# A minibinder against a CENP-V/GFA domain-containing protein

The target is a CENP-V/GFA domain-containing protein from Pseudomonadota.

Target sequence: MLGQCLCGAVQFELLTRPKLYQCHCSLCRKQGGSVSNTATIVAAERFRWIQGLESIGSWVKATGFRSDFCRTCGCPVPNPLRDTPYVWVPSGLLDGDEPLGVCRA

Starting binder: HMIVKIVEAILYILYKRDKSLRKPYLLFQEYKKNPNDKEKQKDILTDIIFQLNGSDSVSKKEFKLLVTLFAELEKQ

The two are predicted to dock like this:
């Protein structure tokens, strides 16, 4: 499954079909610019950069919360999930005609 | 079994410090209710990690500890 930022400079691939998760906390709302943030977390071995790493800017809080973005278009892009072997992936960047499932309680 | 009790205690303490962490605690109660559904349990633990990442009240040390404990739970 391919994904890209708004301008196409940053491109990546998921080697699995992701499940989506929602968070309504203030950090997630502000990171996504919406009333919630719908994203996925994938094992780093199931994630592959295609291009555009040089275009990525980063902002990291003392807690390790991280927001990476394309410097060209401002679009949020994937980032390593703190010090874990996972990658956080914003769902809005994923290509596909079929809706992805949201994992809810 | 011991790890389940440790994780629950940590999530309870986090919730008592920050009410916005109620959902991680409730999700872990659902984890405990599904001992024979490994796929559902993995999805629940991933959702908890996602929710914890969105909090300012979970330190680097606490986050890393919980992720480590979740990895141990998935080995069982």
């Amino acid at each position: 499954m391919l994904g890209q930022c708004l301008c196409g400079a940053v491109q990546f691939e998921l080697l699995t079909r992701p499940k989506l998760y929602q968070c309504h906390c203030s950090l997630c709302r502000k990171q996504g610019g919406s009333v919630s943030n719908t994203a996925t977390i994938v094992a780093a071995e199931r994630f592959r950069w295609i291009q555009g790493l040089e275009s990525i800017g980063s902002w990291v809080k003392a807690t390790g919360f991280r927001s990476d973005f394309c410097r060209t278009c401002g679009c949020p892009v994937p980032n390593p999930l703190r010090d874990t072997p996972y990658v956080w992936v914003p769902s809005g960047l994923l290509d596909g005609d079929e809706p992805l499932g949201v994992c809810r309680a | 079994h011991m790890i389940v009790k440790i994780v629950e205690a940590i999530l309870y303490i986090l919730y008592k410090r920050d009410k916005s962490l109620r959902k991680p605690y409730l999700l872990f109660q659902e984890y405990k209710k599904n001992p024979n559904d490994k796929e559902k349990q993995k999805d629940i633990l991933t959702d908890i990690i996602f929710q914890l990442n969105g909090s300012d009240s979970v330190s680097k040390k606490e986050f890393k500890l919980l992720v480590t404990l979740f990895a141990e739970l998935e080995k069982q």

All structures and binding outcomes here are computed predictions, not measurements.

## Helix 3 and the loop that follows

The variant carrying D47N and G54P is predicted to be an improved binder over the starting design. In the binder's helix 3, N47 rests against target Y21 as D47 did, minus the negative charge. In the next loop, G54 only grazes target C25, L27, C28 and F65, whereas P54 nestles against them. Proline may both fill this nonpolar patch and stiffen the loop, though the two swaps are not tested apart. Both enter the working design.

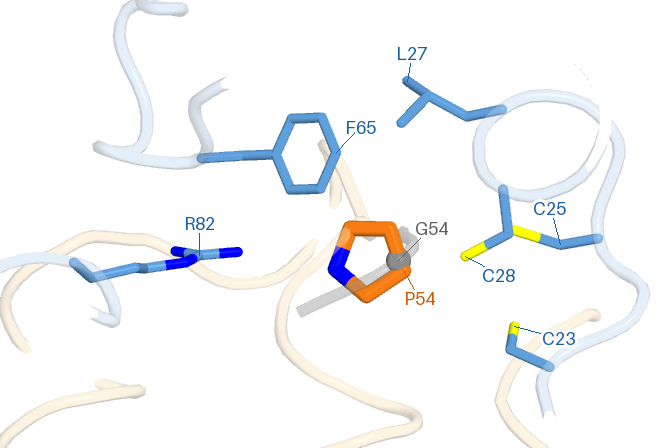
G54P beside target C25, L27, C28 and F65, with the old side chain gray, the new one orange and target residues blue. Throughout, dashed lines are the polar contacts of just the one model drawn; the text goes by what most predictions agree on, which may be fewer bonds.

D43G with N53A: predicted binding deteriorates sharply versus the working design. Both sit in the binder's helix 3. D43 forms a salt bridge with target K19 and touches C103, while glycine merely brushes target Y21. A53 keeps the contact with target L81 and the backbone hydrogen bond to R82, but loses the asparagine side chain's bond to R82. Either polar loss could matter, as could glycine's tendency to loosen a helix.

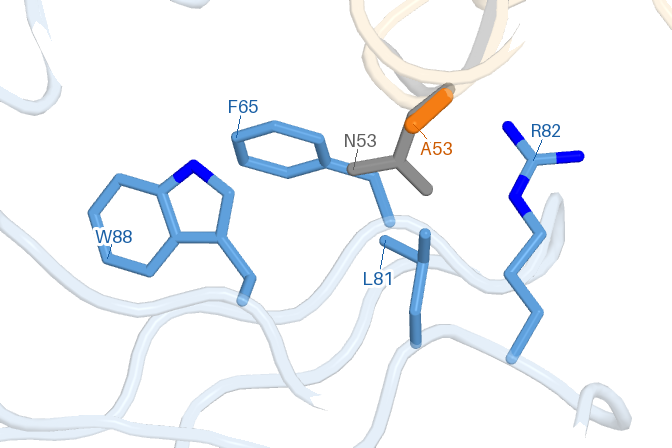
N53A near target F65, L81, R82 and W88.

Modelled engagement of the target by the V58W variant wanes steeply. In the binder's loop, V58 hydrogen-bonds through its backbone to target R82; W58 only skims target T63 and R82. Binder L52 and N53 each lose a hydrogen bond to R82 too, suggesting that the large ring disturbs the arrangement holding this arginine.

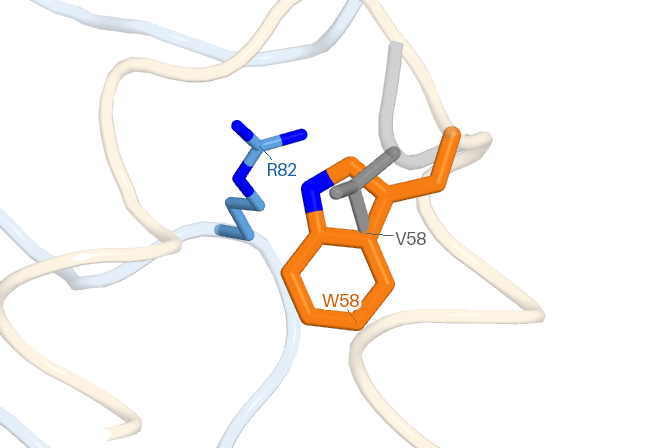
V58W next to target R82.

## Helices 2 and 3

With F50M, the predicted interaction is essentially undisturbed. F50, in the binder's helix 3, lies across target Y21, Q22, C23, A39, I41 and W88. Methionine gives up Q22 and C23 but keeps the rest, and binder D43 gains a hydrogen bond to target Y21. A flexible nonpolar chain apparently can stand in for the ring. The working design keeps F50.

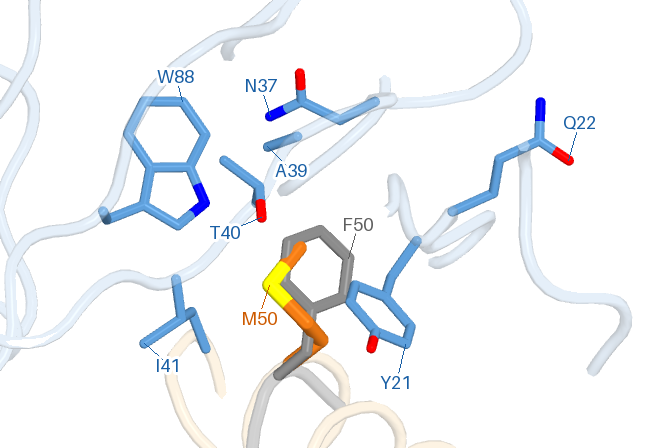
F50M among target Y21, Q22, A39, I41 and W88.

Variant L27I is predicted to bind about as well as the working design. In the binder's helix 2, leucine and isoleucine both touch target A105, so this small contact seems indifferent to where the side chain branches. The swap is not kept.

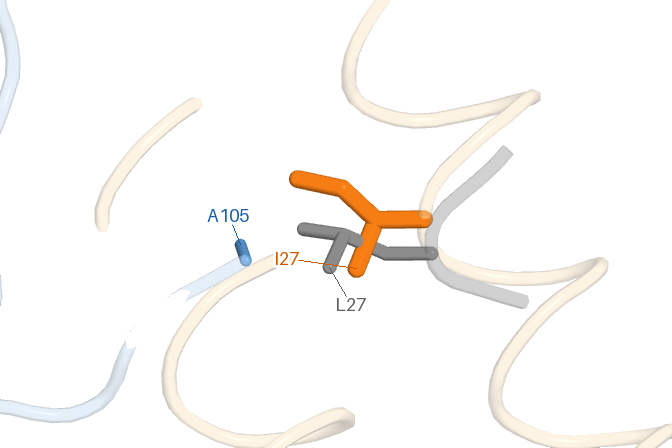
Binder swap L27I beside target A105.

F50W: computed binding falls far below that of the working design. Tryptophan retains the contacts of binder F50 and also reaches target C28, N37 and T38. However, binder N53 loses its side-chain hydrogen bond to target R82, and binder F63 leaves target L81. The larger ring probably shifts the binder, at a cost its extra contacts cannot repay.

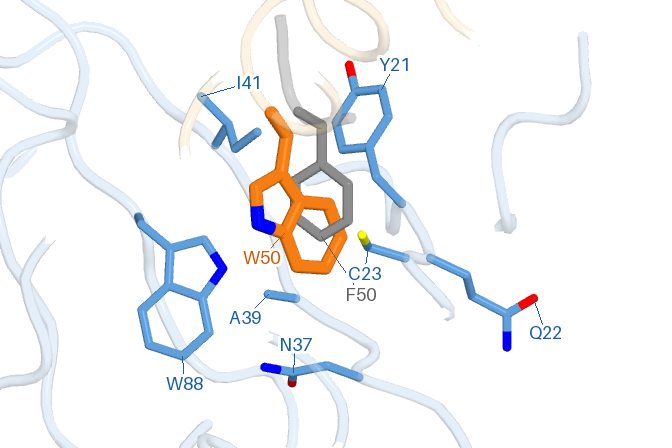
F50W among target Y21, C23, N37, A39, I41 and W88.

Predicted engagement by the L52Q variant stays about the same. This position in the binder's helix 3 hydrogen-bonds to target R82 through its backbone, which glutamine does equally well. That likely explains why a polar side chain is tolerated. L52 stays.

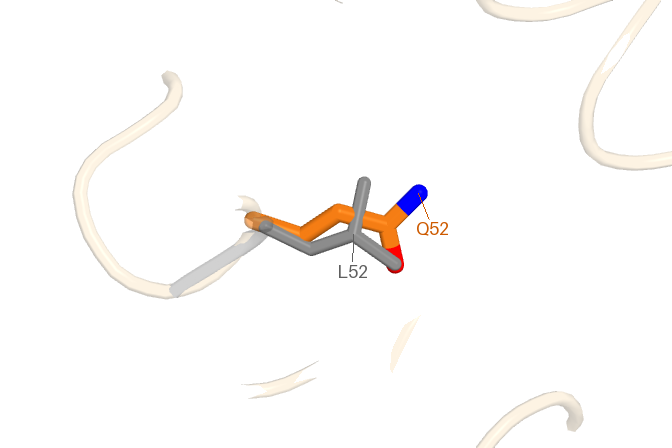
L52Q, with no target residue close enough to be drawn.

## Around the end of helix 3

With P54K, the modelled interaction is severely undermined. Lysine in the binder's loop keeps target C28 and F65, trades C25 and L27 for C23 and W88, and hydrogen-bonds to Q31. Binder L52 loses its bond to target R82, and binder K64 its salt bridge to target D83. Placing a charge among nonpolar groups and giving up proline's rigidity are both plausible costs.

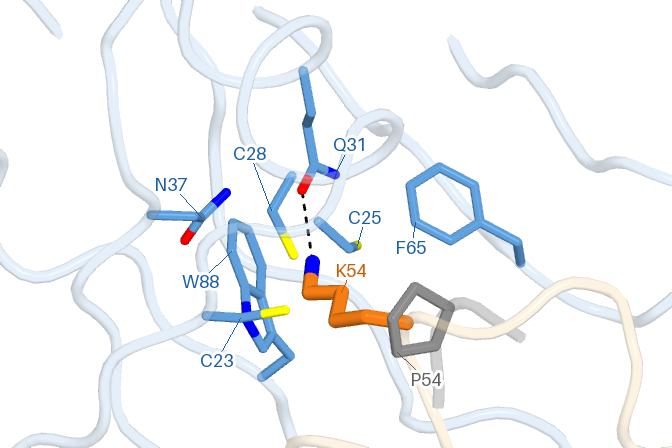
P54K near target C23, C28, Q31, F65 and W88.

Variant Q51R comes out as a better predicted binder. Q51, in the binder's helix 3, hydrogen-bonds to the backbone of target Q22. Arginine instead lies along target C23 and bonds to the backbone of A105, while binder D43 gains a hydrogen bond to target Y21. The longer reach seems to outweigh lost contacts, including binder L27 with target A105 and binder P54 with target C25. R51 joins the working design.

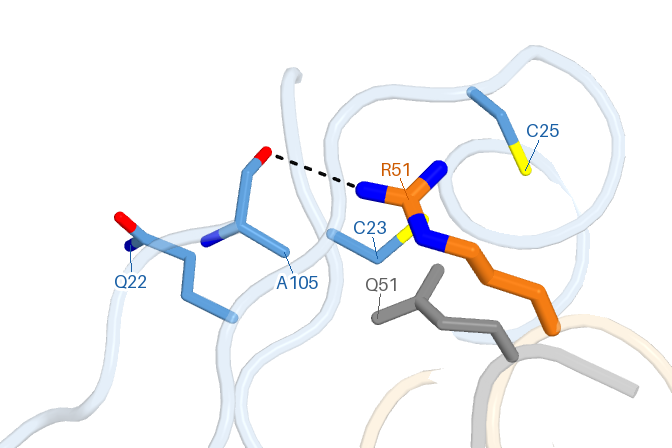
Q51R near target Q22, C23, C25 and A105.

N53E: predicted binding drops drastically against the working design. Binder N53 sits against target F65 and L81 and bonds to R82 through both backbone and side chain. With glutamate, the binder has no reliably modelled placement, so new contacts cannot be read. A nearby arginine might seem to invite an acid, but the longer, charged chain may fit poorly beside those nonpolar residues.

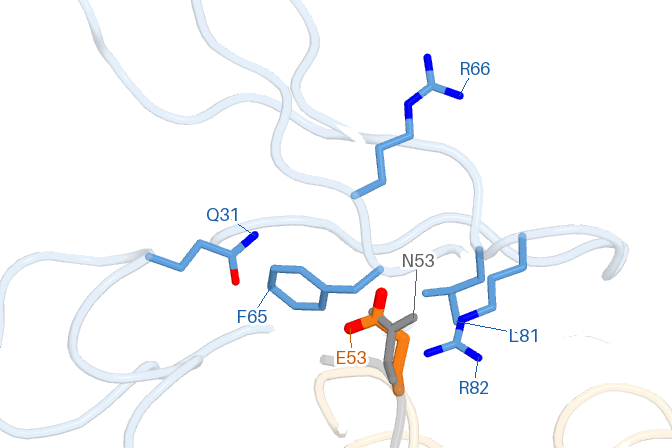
N53E near target F65, L81 and R82.

## The flanking helices and the central face

Computed engagement by the variant combining S59L and K60R is roughly unchanged. Binder loop position 59 hardly reaches target R82 as either serine or leucine. In helix 4, R60 keeps the lysine's contact with target T63 and adds a hydrogen bond to the backbone of A62 and a salt bridge to D83. Binder K64 loses its own bridge to D83, which may offset the gain. Neither swap is carried forward.

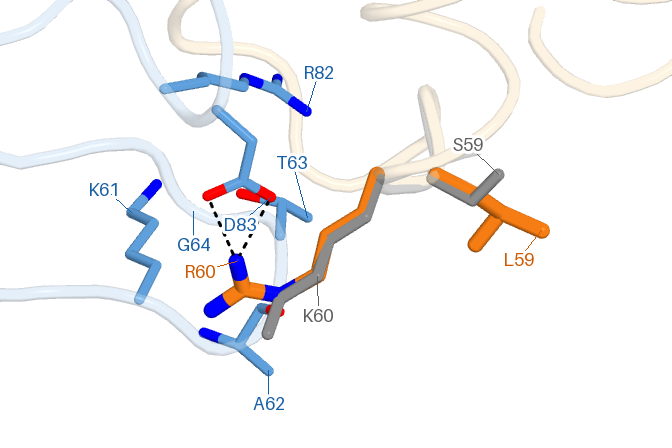
K60R and S59L near target A62, T63, R82 and D83.

With K23T, the predicted interaction is weakened. K23, in the binder's helix 2, only brushes target A105, and threonine makes no lasting contact. Binder D43 also eases away from target Y21, and binder I49 from target I41. So faint a direct contact hardly explains the decline; threonine's poorer fit in helices may contribute.

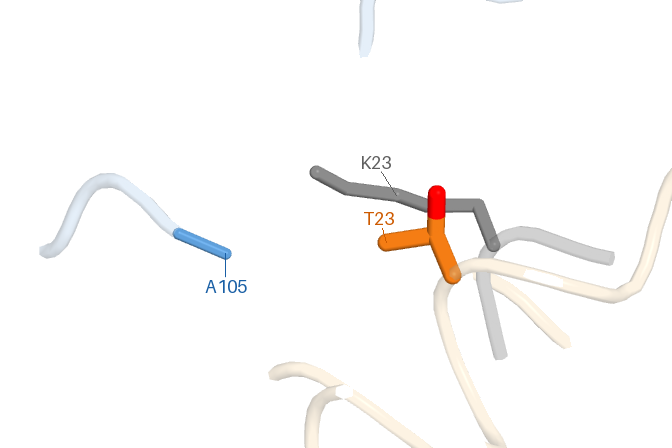
Binder swap K23T near target A105.

Variant F50M, now made with R51 present, is predicted to be an improved binder. In this background, binder F50 touches target C23, C28, N37, A39 and W88, while M50 settles against Y21. The reduced contact does not explain the gain, but methionine's flexibility may suit the face as rearranged by R51. A swap that was neutral earlier can help once its neighbor changes. M50 enters the working design.

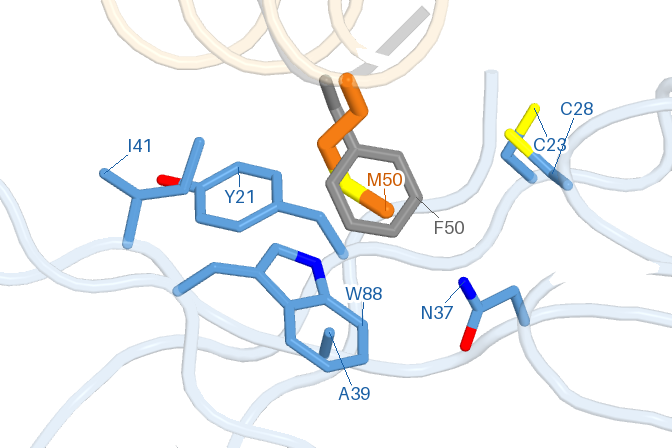
F50M among target Y21, C23, C28, N37, A39 and W88.

N47Q with P54R: modelled binding deteriorates versus the working design. Binder N47 now rests on target A105, and glutamine makes only glancing contacts in that area. R54 keeps target L27 and F65, adds C28 and bonds to Q31, but loses the backbone hydrogen bond that P54 now makes to target K61. Binder I49 also slips off target I41 and L81. The result echoes P54K, although N47Q may share the cost.

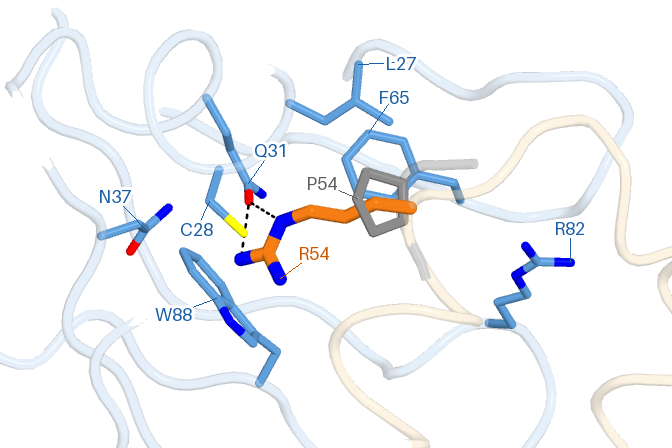
P54R near target L27, C28, Q31 and F65.

## Helix 4 and the target's loops

Predicted engagement by the K60W variant falls off sharply. Binder K60 touches only target T63. Tryptophan spreads over T63, G64, R82 and D83, hydrogen-bonding to T63 and D83. Meanwhile binder I49 and N53 lose target L81, and binder L52 loses its bond to target R82. As with F50W, local bulk appears to pull the binder away from contacts that matter more.

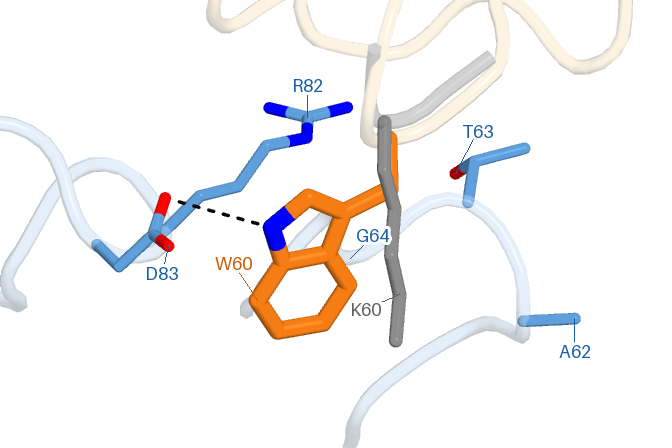
K60W against target T63, G64, R82 and D83.

With K60R alone, the computed interaction is reinforced. Binder R60 again keeps target T63, bonds to the backbone of A62 and takes over the D83 salt bridge from binder K64. Arginine's broad charged tip seems suited to linking these target loops. The earlier neutral result included S59L and lacked M50, so either could account for the difference. R60 joins the working design.

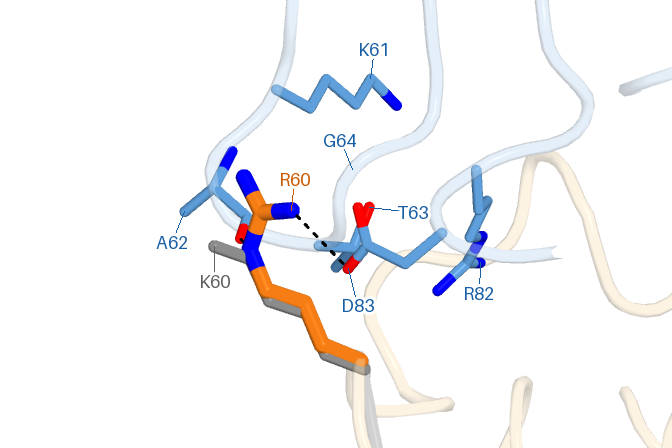
K60R near target A62, T63 and D83.

Variant R60V is predicted to be a badly compromised binder. Valine still touches target T63 but can make neither the hydrogen bond to A62 nor the salt bridge to D83. Binder K64 recovers its bridge to D83, apparently without compensating, and binder M50 loses target W88. Length and positive charge both seem valuable here, and R60 stays.

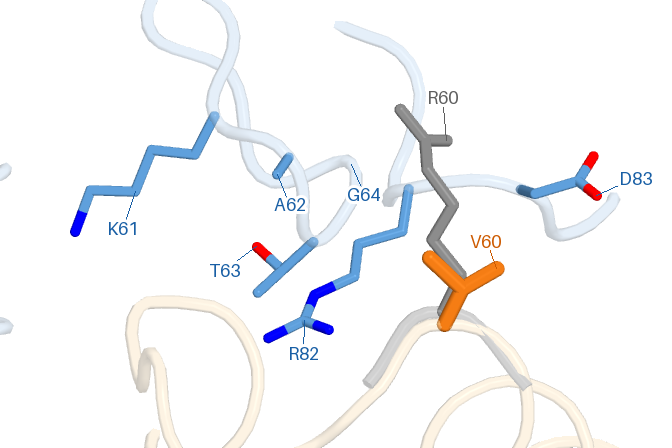
R60V near target A62, T63 and D83.

## The complete interface

The best design overall carries D47N, F50M, Q51R, G54P and K60R. It is predicted to bind far better than the start, with a confidently modelled interface.

Final binder: HMIVKIVEAILYILYKRDKSLRKPYLLFQEYKKNPNDKEKQKDILTNIIMRLNPSDSVSRKEFKLLVTLFAELEKQ

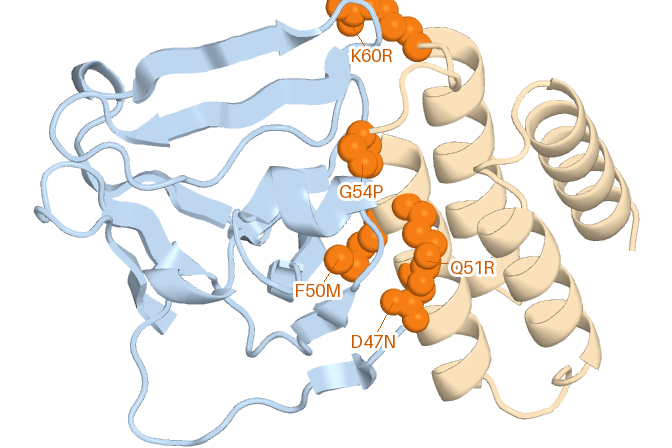
The final complex, with the target pale blue, the binder pale orange and the side chains that differ from the start as orange spheres.

## What this target wants

The predictions favor a binder whose helix 3 lies across the target's strands, with moderately sized nonpolar side chains at the center: M50 against target Y21 and W88, and I49 against target I41 and L81. Beside them, they favor a long arginine at binder position 51, along target C23. Binder E39 and D43 supply acids for target K19, and binder F63 and V67 cover the target's L81 to Y86 stretch, though none of these is tested alone.

Target R82 appears to be the main polar anchor, held by the side chain of binder N53 and the backbones of binder residues 52, 53, 55 and 58. The favored designs keep that neutral asparagine, a compact proline at 54 against target L27 and F65, and an arginine at 60 that reaches target A62 and D83. Binder positions 27 and 52 tolerate the swaps tried.

The predictions disfavor tryptophan at binder positions 50, 58 and 60, glutamate at 53, long basic chains at 54, valine at 60, threonine at 23, and trimming D43 and N53 together. Above all, they favor preserving the hydrogen bonds around target R82 over adding contact with a bulkier side chain.